# Shaping a minibinder against a bacterial Aha1-like domain

The binder covers a target surface where aromatic and aliphatic side chains from strands and a helix lie among loops bearing polar and acidic residues. The target is a bacterial Activator of Hsp90 ATPase homologue 1/2-like C-terminal domain-containing protein, and the binder is a helical miniprotein of 73 residues.

Target sequence: MDLAHVSDAVTSTVKIEPGAMFMRITVETTVAAPIDQVWRAYTTPDDIVKWNAASDDWHTTKATVDLREGGIFSSRMEAKDGSMGFDFAGTYTKIVEHKLIEYAFGDRKAEVEFVPGSNGIVVRVVFDSEPTHSVEQQQGGWQAILDNFARYVEAKQKTS

Starting binder: MSREEIIDILLAFARALSGGNFNPQAVEGLYDFFRALRRNYSEEEVEEVLRELRRVSKRAYEVARRVWDRVRQ

In silico complex, binder last:
């Protein structure tokens, strides 16, 4: 048996299955606020534009949300130096008020759970990885956005 | 869209996807951009842009190449 022939078959199999080896990545945070405020901040365009950024170099300048199964959301992401912008958009595939949001974006999926915890609402996001960046980069970026969300909501929600 | 405009956009995506300020939503932005290029240009035309991008920035080329290779399949 020709070793080169076996090597080619293995290479071809890997190239034929793009995306077959993606992983699910989990990020989460606890938000010290009532569920109705956490949910509203996550789903309301006027709030989304204030928290949806991974770093200070970017901001969301416009958001739209049609919060229903089959509804489309969109966020306009812009670099603050004016160098570029793009849209991040997807389609809601399941919504259970105050508990669960599932959505599709590109060829990937995400789910967002809102779970009561001892210190507030645990917001847990599980999303499909993509193969062109490391798991660590993807996890770090999604976690940074979620942490910014928690800071935003907690800043709005003063301790009574 | 001109070749120069495409290269400028790819350079900007590379900045968003590099270093400590990684913007994970720009990943989908870059996939969407290449899907639009796939719809509007031949693979040969896109490859020519990528060759010129490599001459301008090796880092941006590496980011763009990985995404393009997935999209064009």
């Amino acid at each position: 048996m020709d070793l080169a022939h076996v090597s080619d078959a293995v290479t071809s199999t890997v190239k034929i299955e793009p995306g077959a080896m993606f992983m699910r990545i989990t990020v989460e945070t606890t938000v010290a606020a009532p569920i109705d405020q956490v949910w509203r901040a996550y789903t309301t365009p006027d709030d989304i534009v204030k928290w949806n950024a991974a770093s200070d170099d970017w901001h969301t300048t416009k958001a739209t949300v049609d919060l229903r199964e089959g509804g489309i959301f969109s966020s306009r992401m812009e670099a603050k130096d004016g160098s570029m912008g793009f849209d991040f958009a997807g389609t809601y595939t399941k919504i259970v008020e105050h508990k669960l949001i599932e959505y599709a974006f590109g060829d990937r999926k995400a789910e967002v759970e809102f779970v009561p915890g001892s210190n507030g609402i645990v917001v847990r996001v599980v999303f499909d990885s993509e193969p062109t960046h490391s798991v660590e980069q993807q996890q770090g970026g999604w976690q940074a956005i979620l942490d910014n969300f928690a800071r935003y909501v907690e800043a709005k929600q003063k301790t009574s | 869209m001109s070749r120069e405009e495409i290269i400028d956009i790819l350079l900007a995506f590379a900045r968003a996807l590099s270093g400590g300020n990684f913007n994970p939503q720009a990943v989908e932005g870059l996939y969407d951009f290449f899907r639009a290029l796939r719809r509007n240009y031949s693979e040969e035309e896109v490859e020519e842009v990528l060759r010129e991008l490599r001459r301008v920035s090796k880092r941006a080329y590496e980011v763009a190449r990985r995404v393009w290779d997935r999209v064009r399949q």

Every structure and binding outcome here is a prediction from a modelled interface, not a measurement. Each variant is made from, and compared with, the parent sequence, meaning the best design so far. Edits are always to the binder, and target residues are marked as such.

## Helix 2 and neighbouring helix 1

Q: What does Q25→H do in helix 2?

A: Predicted binding is improved, and this variant becomes the parent sequence. Q25 hydrogen-bonds to target N52 and lies against target F86, F88 and I145. Histidine gives up that bond, keeps the nonpolar contacts and also reaches target M77 and W142. The binder shifts, and its Y31 loses a hydrogen bond to target E130. A flat ring probably fills this aromatic pocket better than a flexible amide.

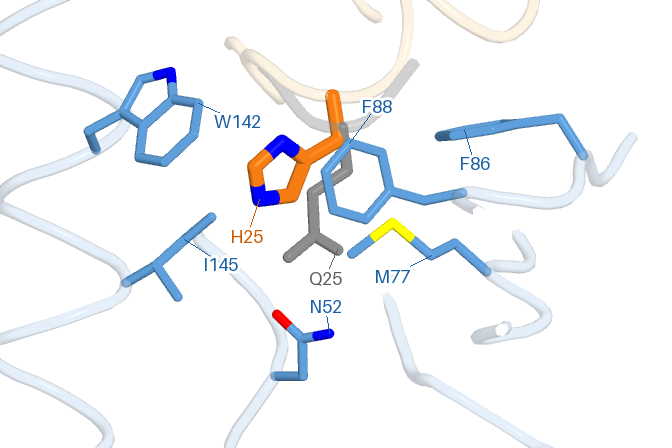
Q25→H, with the old side chain gray, the new one orange, and target N52, M77, F86, F88, W142 and I145 blue. The close-ups each come from a single predicted structure, whose polar contacts are dashed; some don't hold up in repeat predictions, and the text doesn't count them.

Q: How does R35→L fare further along that helix?

A: It is predicted to be tolerated, and the parent sequence stays. R35 only grazes target D107, and leucine has no lasting contact. The binder shifts, bringing its Y31 against target G106 and D107 without net benefit.

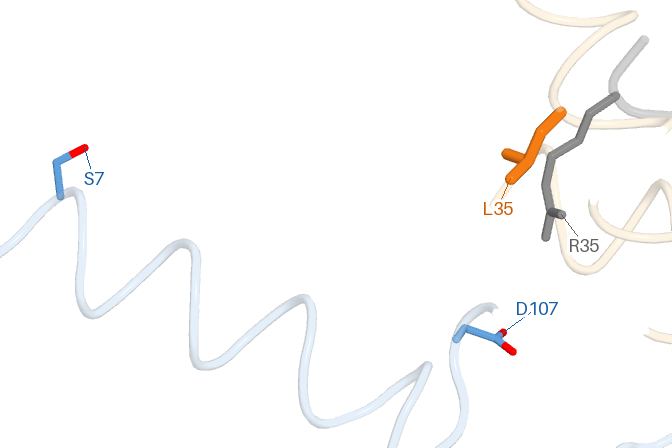
R35→L with target S7 and D107.

Q: What follows from I9→V and F13→Y in helix 1?

A: Predicted binding is unchanged, and neither edit is kept. Position 9 has no stable target contact either way. Tyrosine meets target M84 and F86 as phenylalanine does, suggesting that the shared ring does the work.

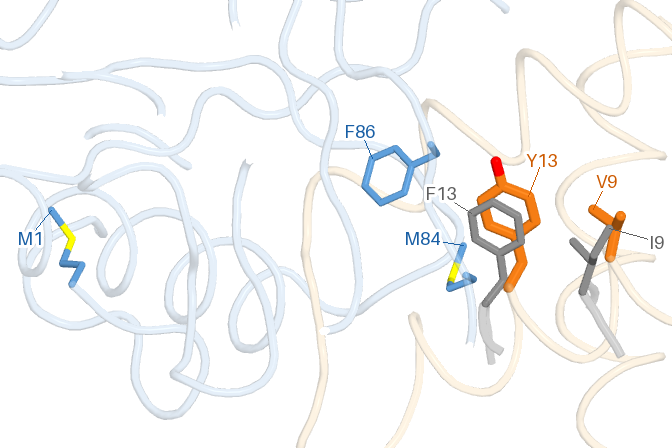
I9→V and F13→Y with target M1, M84 and F86.

Q: What happens with A26→D and D32→Q?

A: Predicted affinity decreases sharply, and the pair is dropped. The variant cannot be placed reliably on the target, so its contacts are unknown. In the parent sequence, A26 rests on target F86 and D32 skims target D87. Pressing a carboxylate against an aromatic ring is a plausible cost, though neither edit is tested alone.

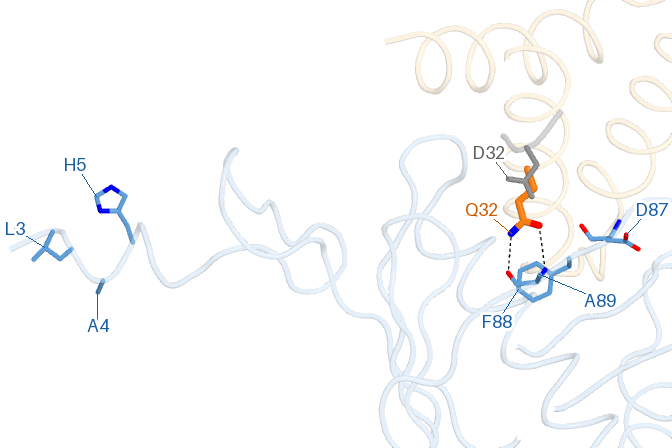
D32→Q with target residues including D87, F88 and A89.

## The loop before helix 2 and its flanks

Q: What is the effect of N21→D with G29→N?

A: Predicted binding is greatly reduced, so the parent sequence stands. N21 hydrogen-bonds to target D57, whereas aspartate sets a negative charge beside it. D21 does gain a backbone hydrogen bond to target W58, and N29 meets target F86 and bonds to the backbone of target D87. However, binder F13 loses target F86, and binder E28 loses target F88. Repulsion and crowding may both contribute.

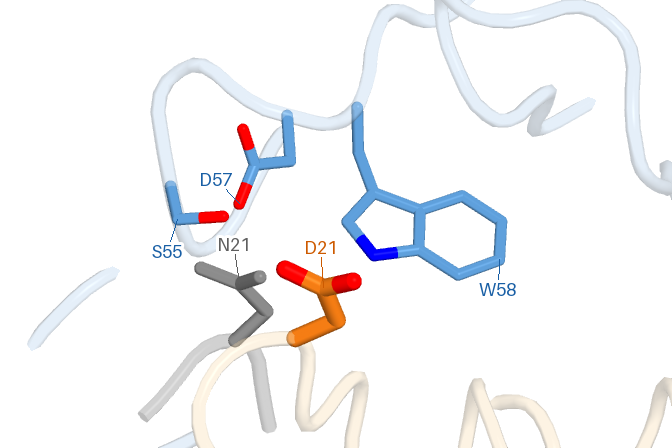
N21→D with target S55, D57 and W58.

Q: How does the interface respond to F22→Q and D32→K?

A: The pair is predicted to be damaging and is set aside. F22 lies across target H133, Q137 and G141, while glutamine leaves that patch and merely brushes target A54. Position 32 stays marginal to target D87, so losing the ring's broad contact seems the likelier cause.

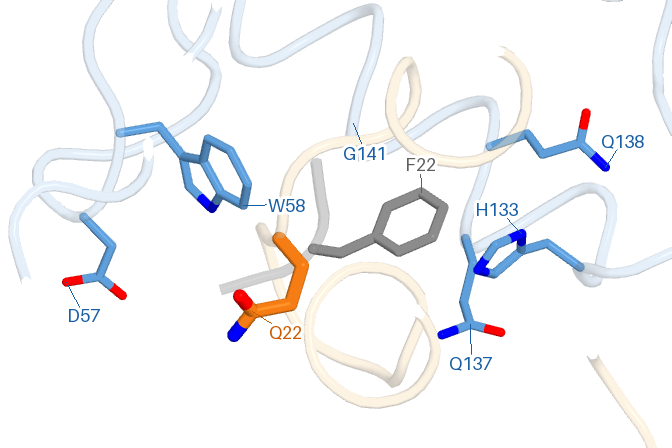
F22→Q with target residues including H133, Q137, Q138 and G141.

Q: What about F22→Y together with H25→D?

A: Predicted affinity decreases steeply, and neither edit is carried forward. In a shifted pose, tyrosine keeps the old ring's partners, adds target Q138 and hydrogen-bonds to target E130. Aspartate bonds to target N52 but loses target F86, W142 and I145. A short, charged side chain in that nonpolar pocket is the probable liability, since it must shed water while filling little space.

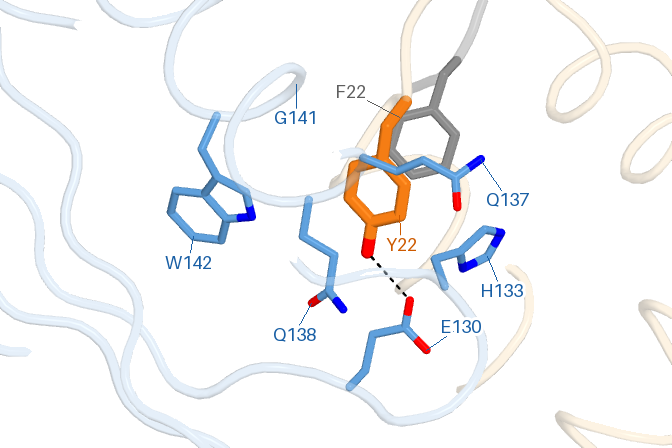
F22→Y with target E130, H133, Q137, Q138, G141 and W142.

Q: Where do A12→L and D32→Q lead?

A: Predicted binding is reduced, leaving the parent sequence in place. A12 sits against target M84, but leucine meets target D57 and W58 as the binder moves. Binder A16 loses target W58, and binder L17 loses target H133. New links, from Q32 to the backbone of target D87 and from binder R15 to target D57, apparently do not compensate. The bulk at position 12 may be displacing helix 1.

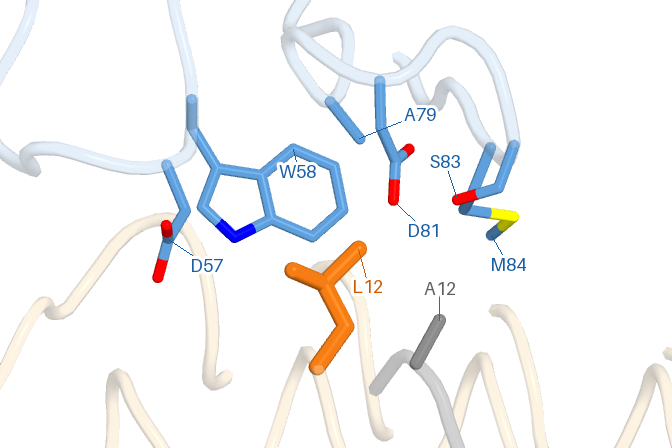
A12→L with target residues including D57, W58 and M84.

Q: What comes of A12→H with N23→P?

A: This combination is predicted to be severely damaging and is discarded. Histidine keeps target M84 and adds target S83, proline still meets target W58, and binder F22 loses target G141. These modest changes do not explain so large a fall. Proline might strain the loop, or histidine might crowd helix 1.

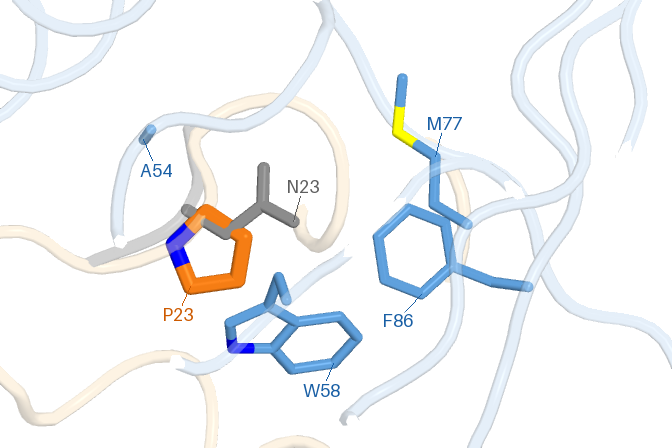
N23→P with target A54, W58, M77 and F86.

Q: How does F22→Y fare when paired with Y31→K?

A: Predicted affinity increases, and both edits enter the parent sequence. Y22 retains target H133, Q137 and G141 and adds target Q138. Y31 has only glancing contact with target E130, P131 and T132, whereas lysine forms a salt bridge with target D107. That charge may also offset binder E28, now close to the same aspartate. Either edit could supply the gain, but the result points to H25→D as the trouble in the earlier F22→Y variant.

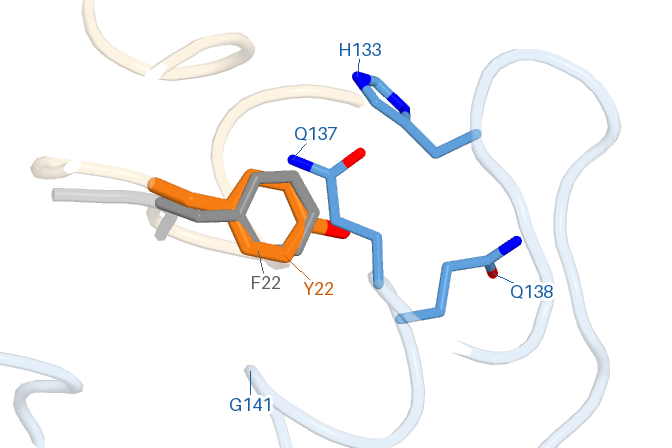
F22→Y with target H133, Q137, Q138 and G141.

## The contact faces of helices 1, 2 and 4

Q: What do A12→G and R70→V do together?

A: They are predicted to be advantageous, and the variant becomes the parent sequence. Both positions withdraw to faint contact, 12 with target M84 and 70 with target P131 and T132. Binder R66 also loses a hydrogen bond to the backbone of target P131. The contacts do not account for the gain, although smaller residues might let the binder settle more easily.

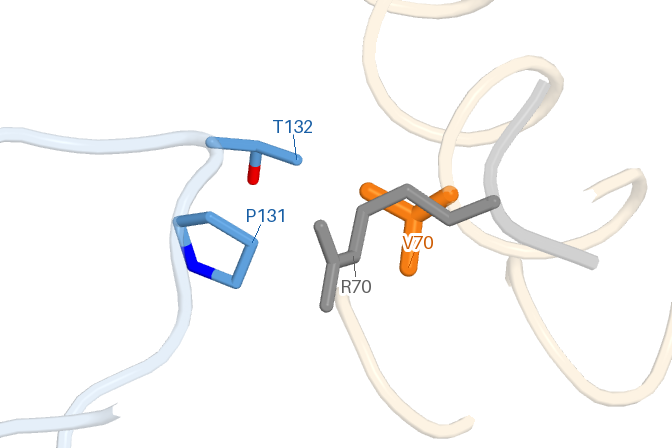
R70→V with target P131 and T132.

Q: What is the result of F13→V and E28→N?

A: Predicted binding is strongly reduced, and both edits are dropped. Valine keeps target M84 but no longer reaches target F86. E28 lies against target F105 and forms a salt bridge with target R108, which asparagine trades for a hydrogen bond to the backbone of target F105. Losing the ring, the charge pair or both seems to outweigh any relief from repulsion by target D107.

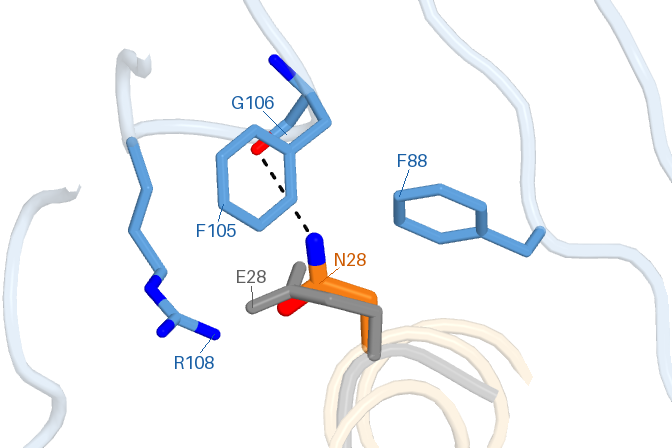
E28→N with target F88, F105, G106 and R108.

## Loop position 21 and sites on the helices

Q: How does N21→G with D69→N compare?

A: Predicted affinity holds about level, and the parent sequence is retained. N21, which now makes a backbone hydrogen bond to target W58, gives way to a glycine that only skims target S55, D57 and W58. Position 69 has no persistent target contact in either form.

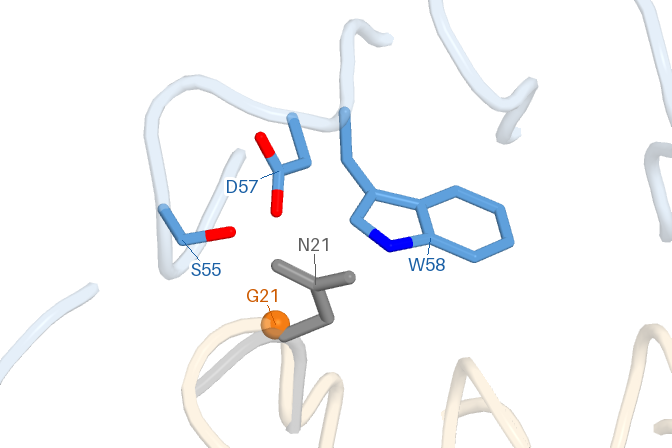
N21→G with target S55, D57 and W58.

Q: And if N21→G comes with R15→K?

A: Both are predicted to be tolerated as a pair, but they are not adopted. Here glycine preserves the backbone bond to target W58, which needs no side chain. R15 hardly reaches target S83, while lysine forms a salt bridge with target D81. Such a bridge may be worth little if water competes for the charges.

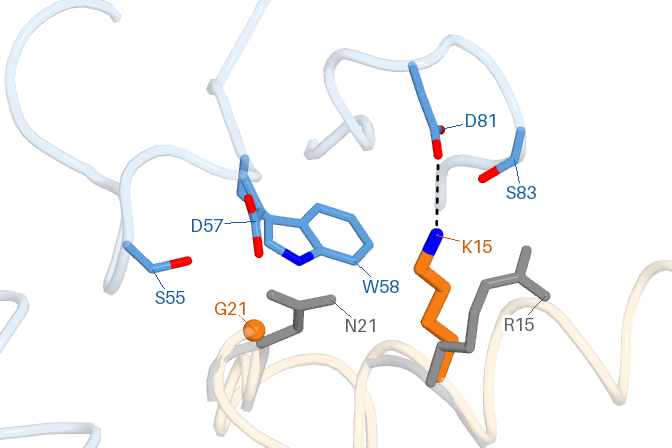
R15→K and N21→G with target S55, D57, W58, D81 and S83.

Q: What does N21→D do alongside E28→P?

A: Predicted affinity decreases, so the parent sequence stays. D21 again sits near the like charge of target D57, and this time the bond to target W58 is lost. Proline keeps contact with target F105 but cannot pair with target R108, and binder H25 loses target F86. Proline may also distort helix 2, so either edit could be responsible.

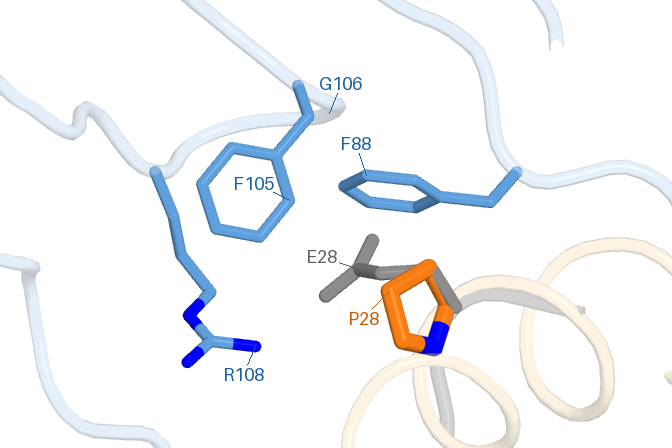
E28→P with target F88, F105, G106 and R108.

Q: What happens when N21→G is combined with E43→D?

A: Predicted binding is unchanged, and the edits are not kept. Glycine maintains the backbone bond to target W58, and position 43, in helix 3, makes no regular contact before or after. The asparagine side chain at 21 appears dispensable.

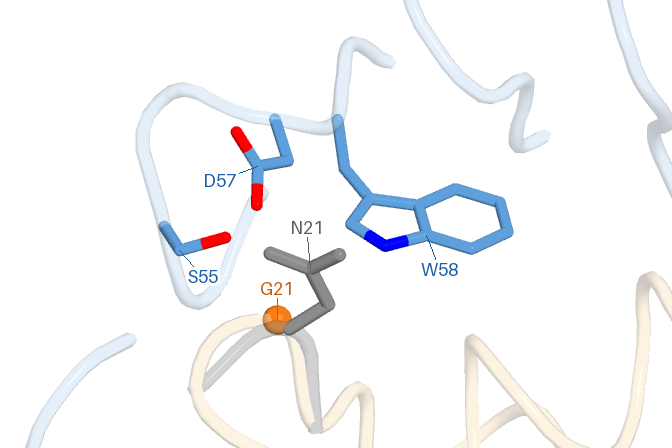
N21→G with target S55, D57 and W58.

## The whole interface

The best design carries A12→G, F22→Y, Q25→H, Y31→K and R70→V. Its predicted binding is greatly improved over the start, and its interface is modelled with confidence.

Final binder: MSREEIIDILLGFARALSGGNYNPHAVEGLKDFFRALRRNYSEEEVEEVLRELRRVSKRAYEVARRVWDVVRQ

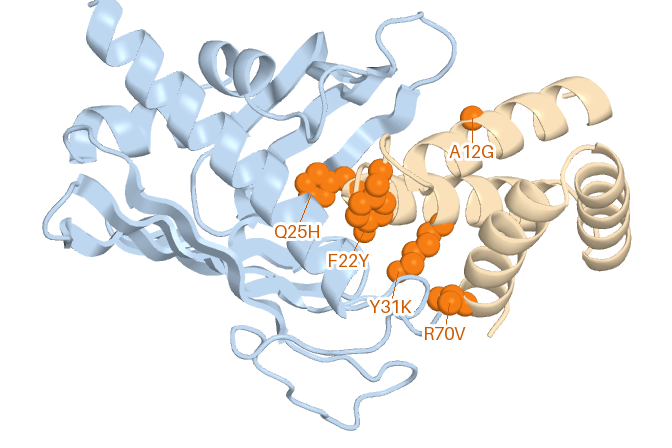
The final complex, with the target pale blue, the binder pale orange and side chains that differ from the start as orange spheres.

The predictions favor an interface built around helix 2 and the loop before it. Histidine at binder position 25, the only gain traced to a single edit, fits among target M77, F86, F88, W142 and I145, flanked by binder P24 and A26. Evidence from paired edits supports aromatic rings at 22, against target H133, Q137 and G141, and at 13, against target M84 and F86.

Around this core, the models favor complementary charges: glutamate at 28 for target R108 and lysine at 31 for target D107. Position 12 does best when small, valine suits 70, and 21 accepts asparagine or glycine. Binder A16 and N23 cover target W58, while binder R66 and V67 hold target T132.

The changes to avoid, each seen only alongside another edit, are aspartate at 25 or 26 against the nonpolar patch, aspartate at 21 beside target D57, bulk at 12, proline at 23 or 28, and removal of the ring at 13 or 22. Several variants gain hydrogen bonds yet lose predicted affinity, so the models appear to favor close nonpolar fit and matched charges over added polar contacts.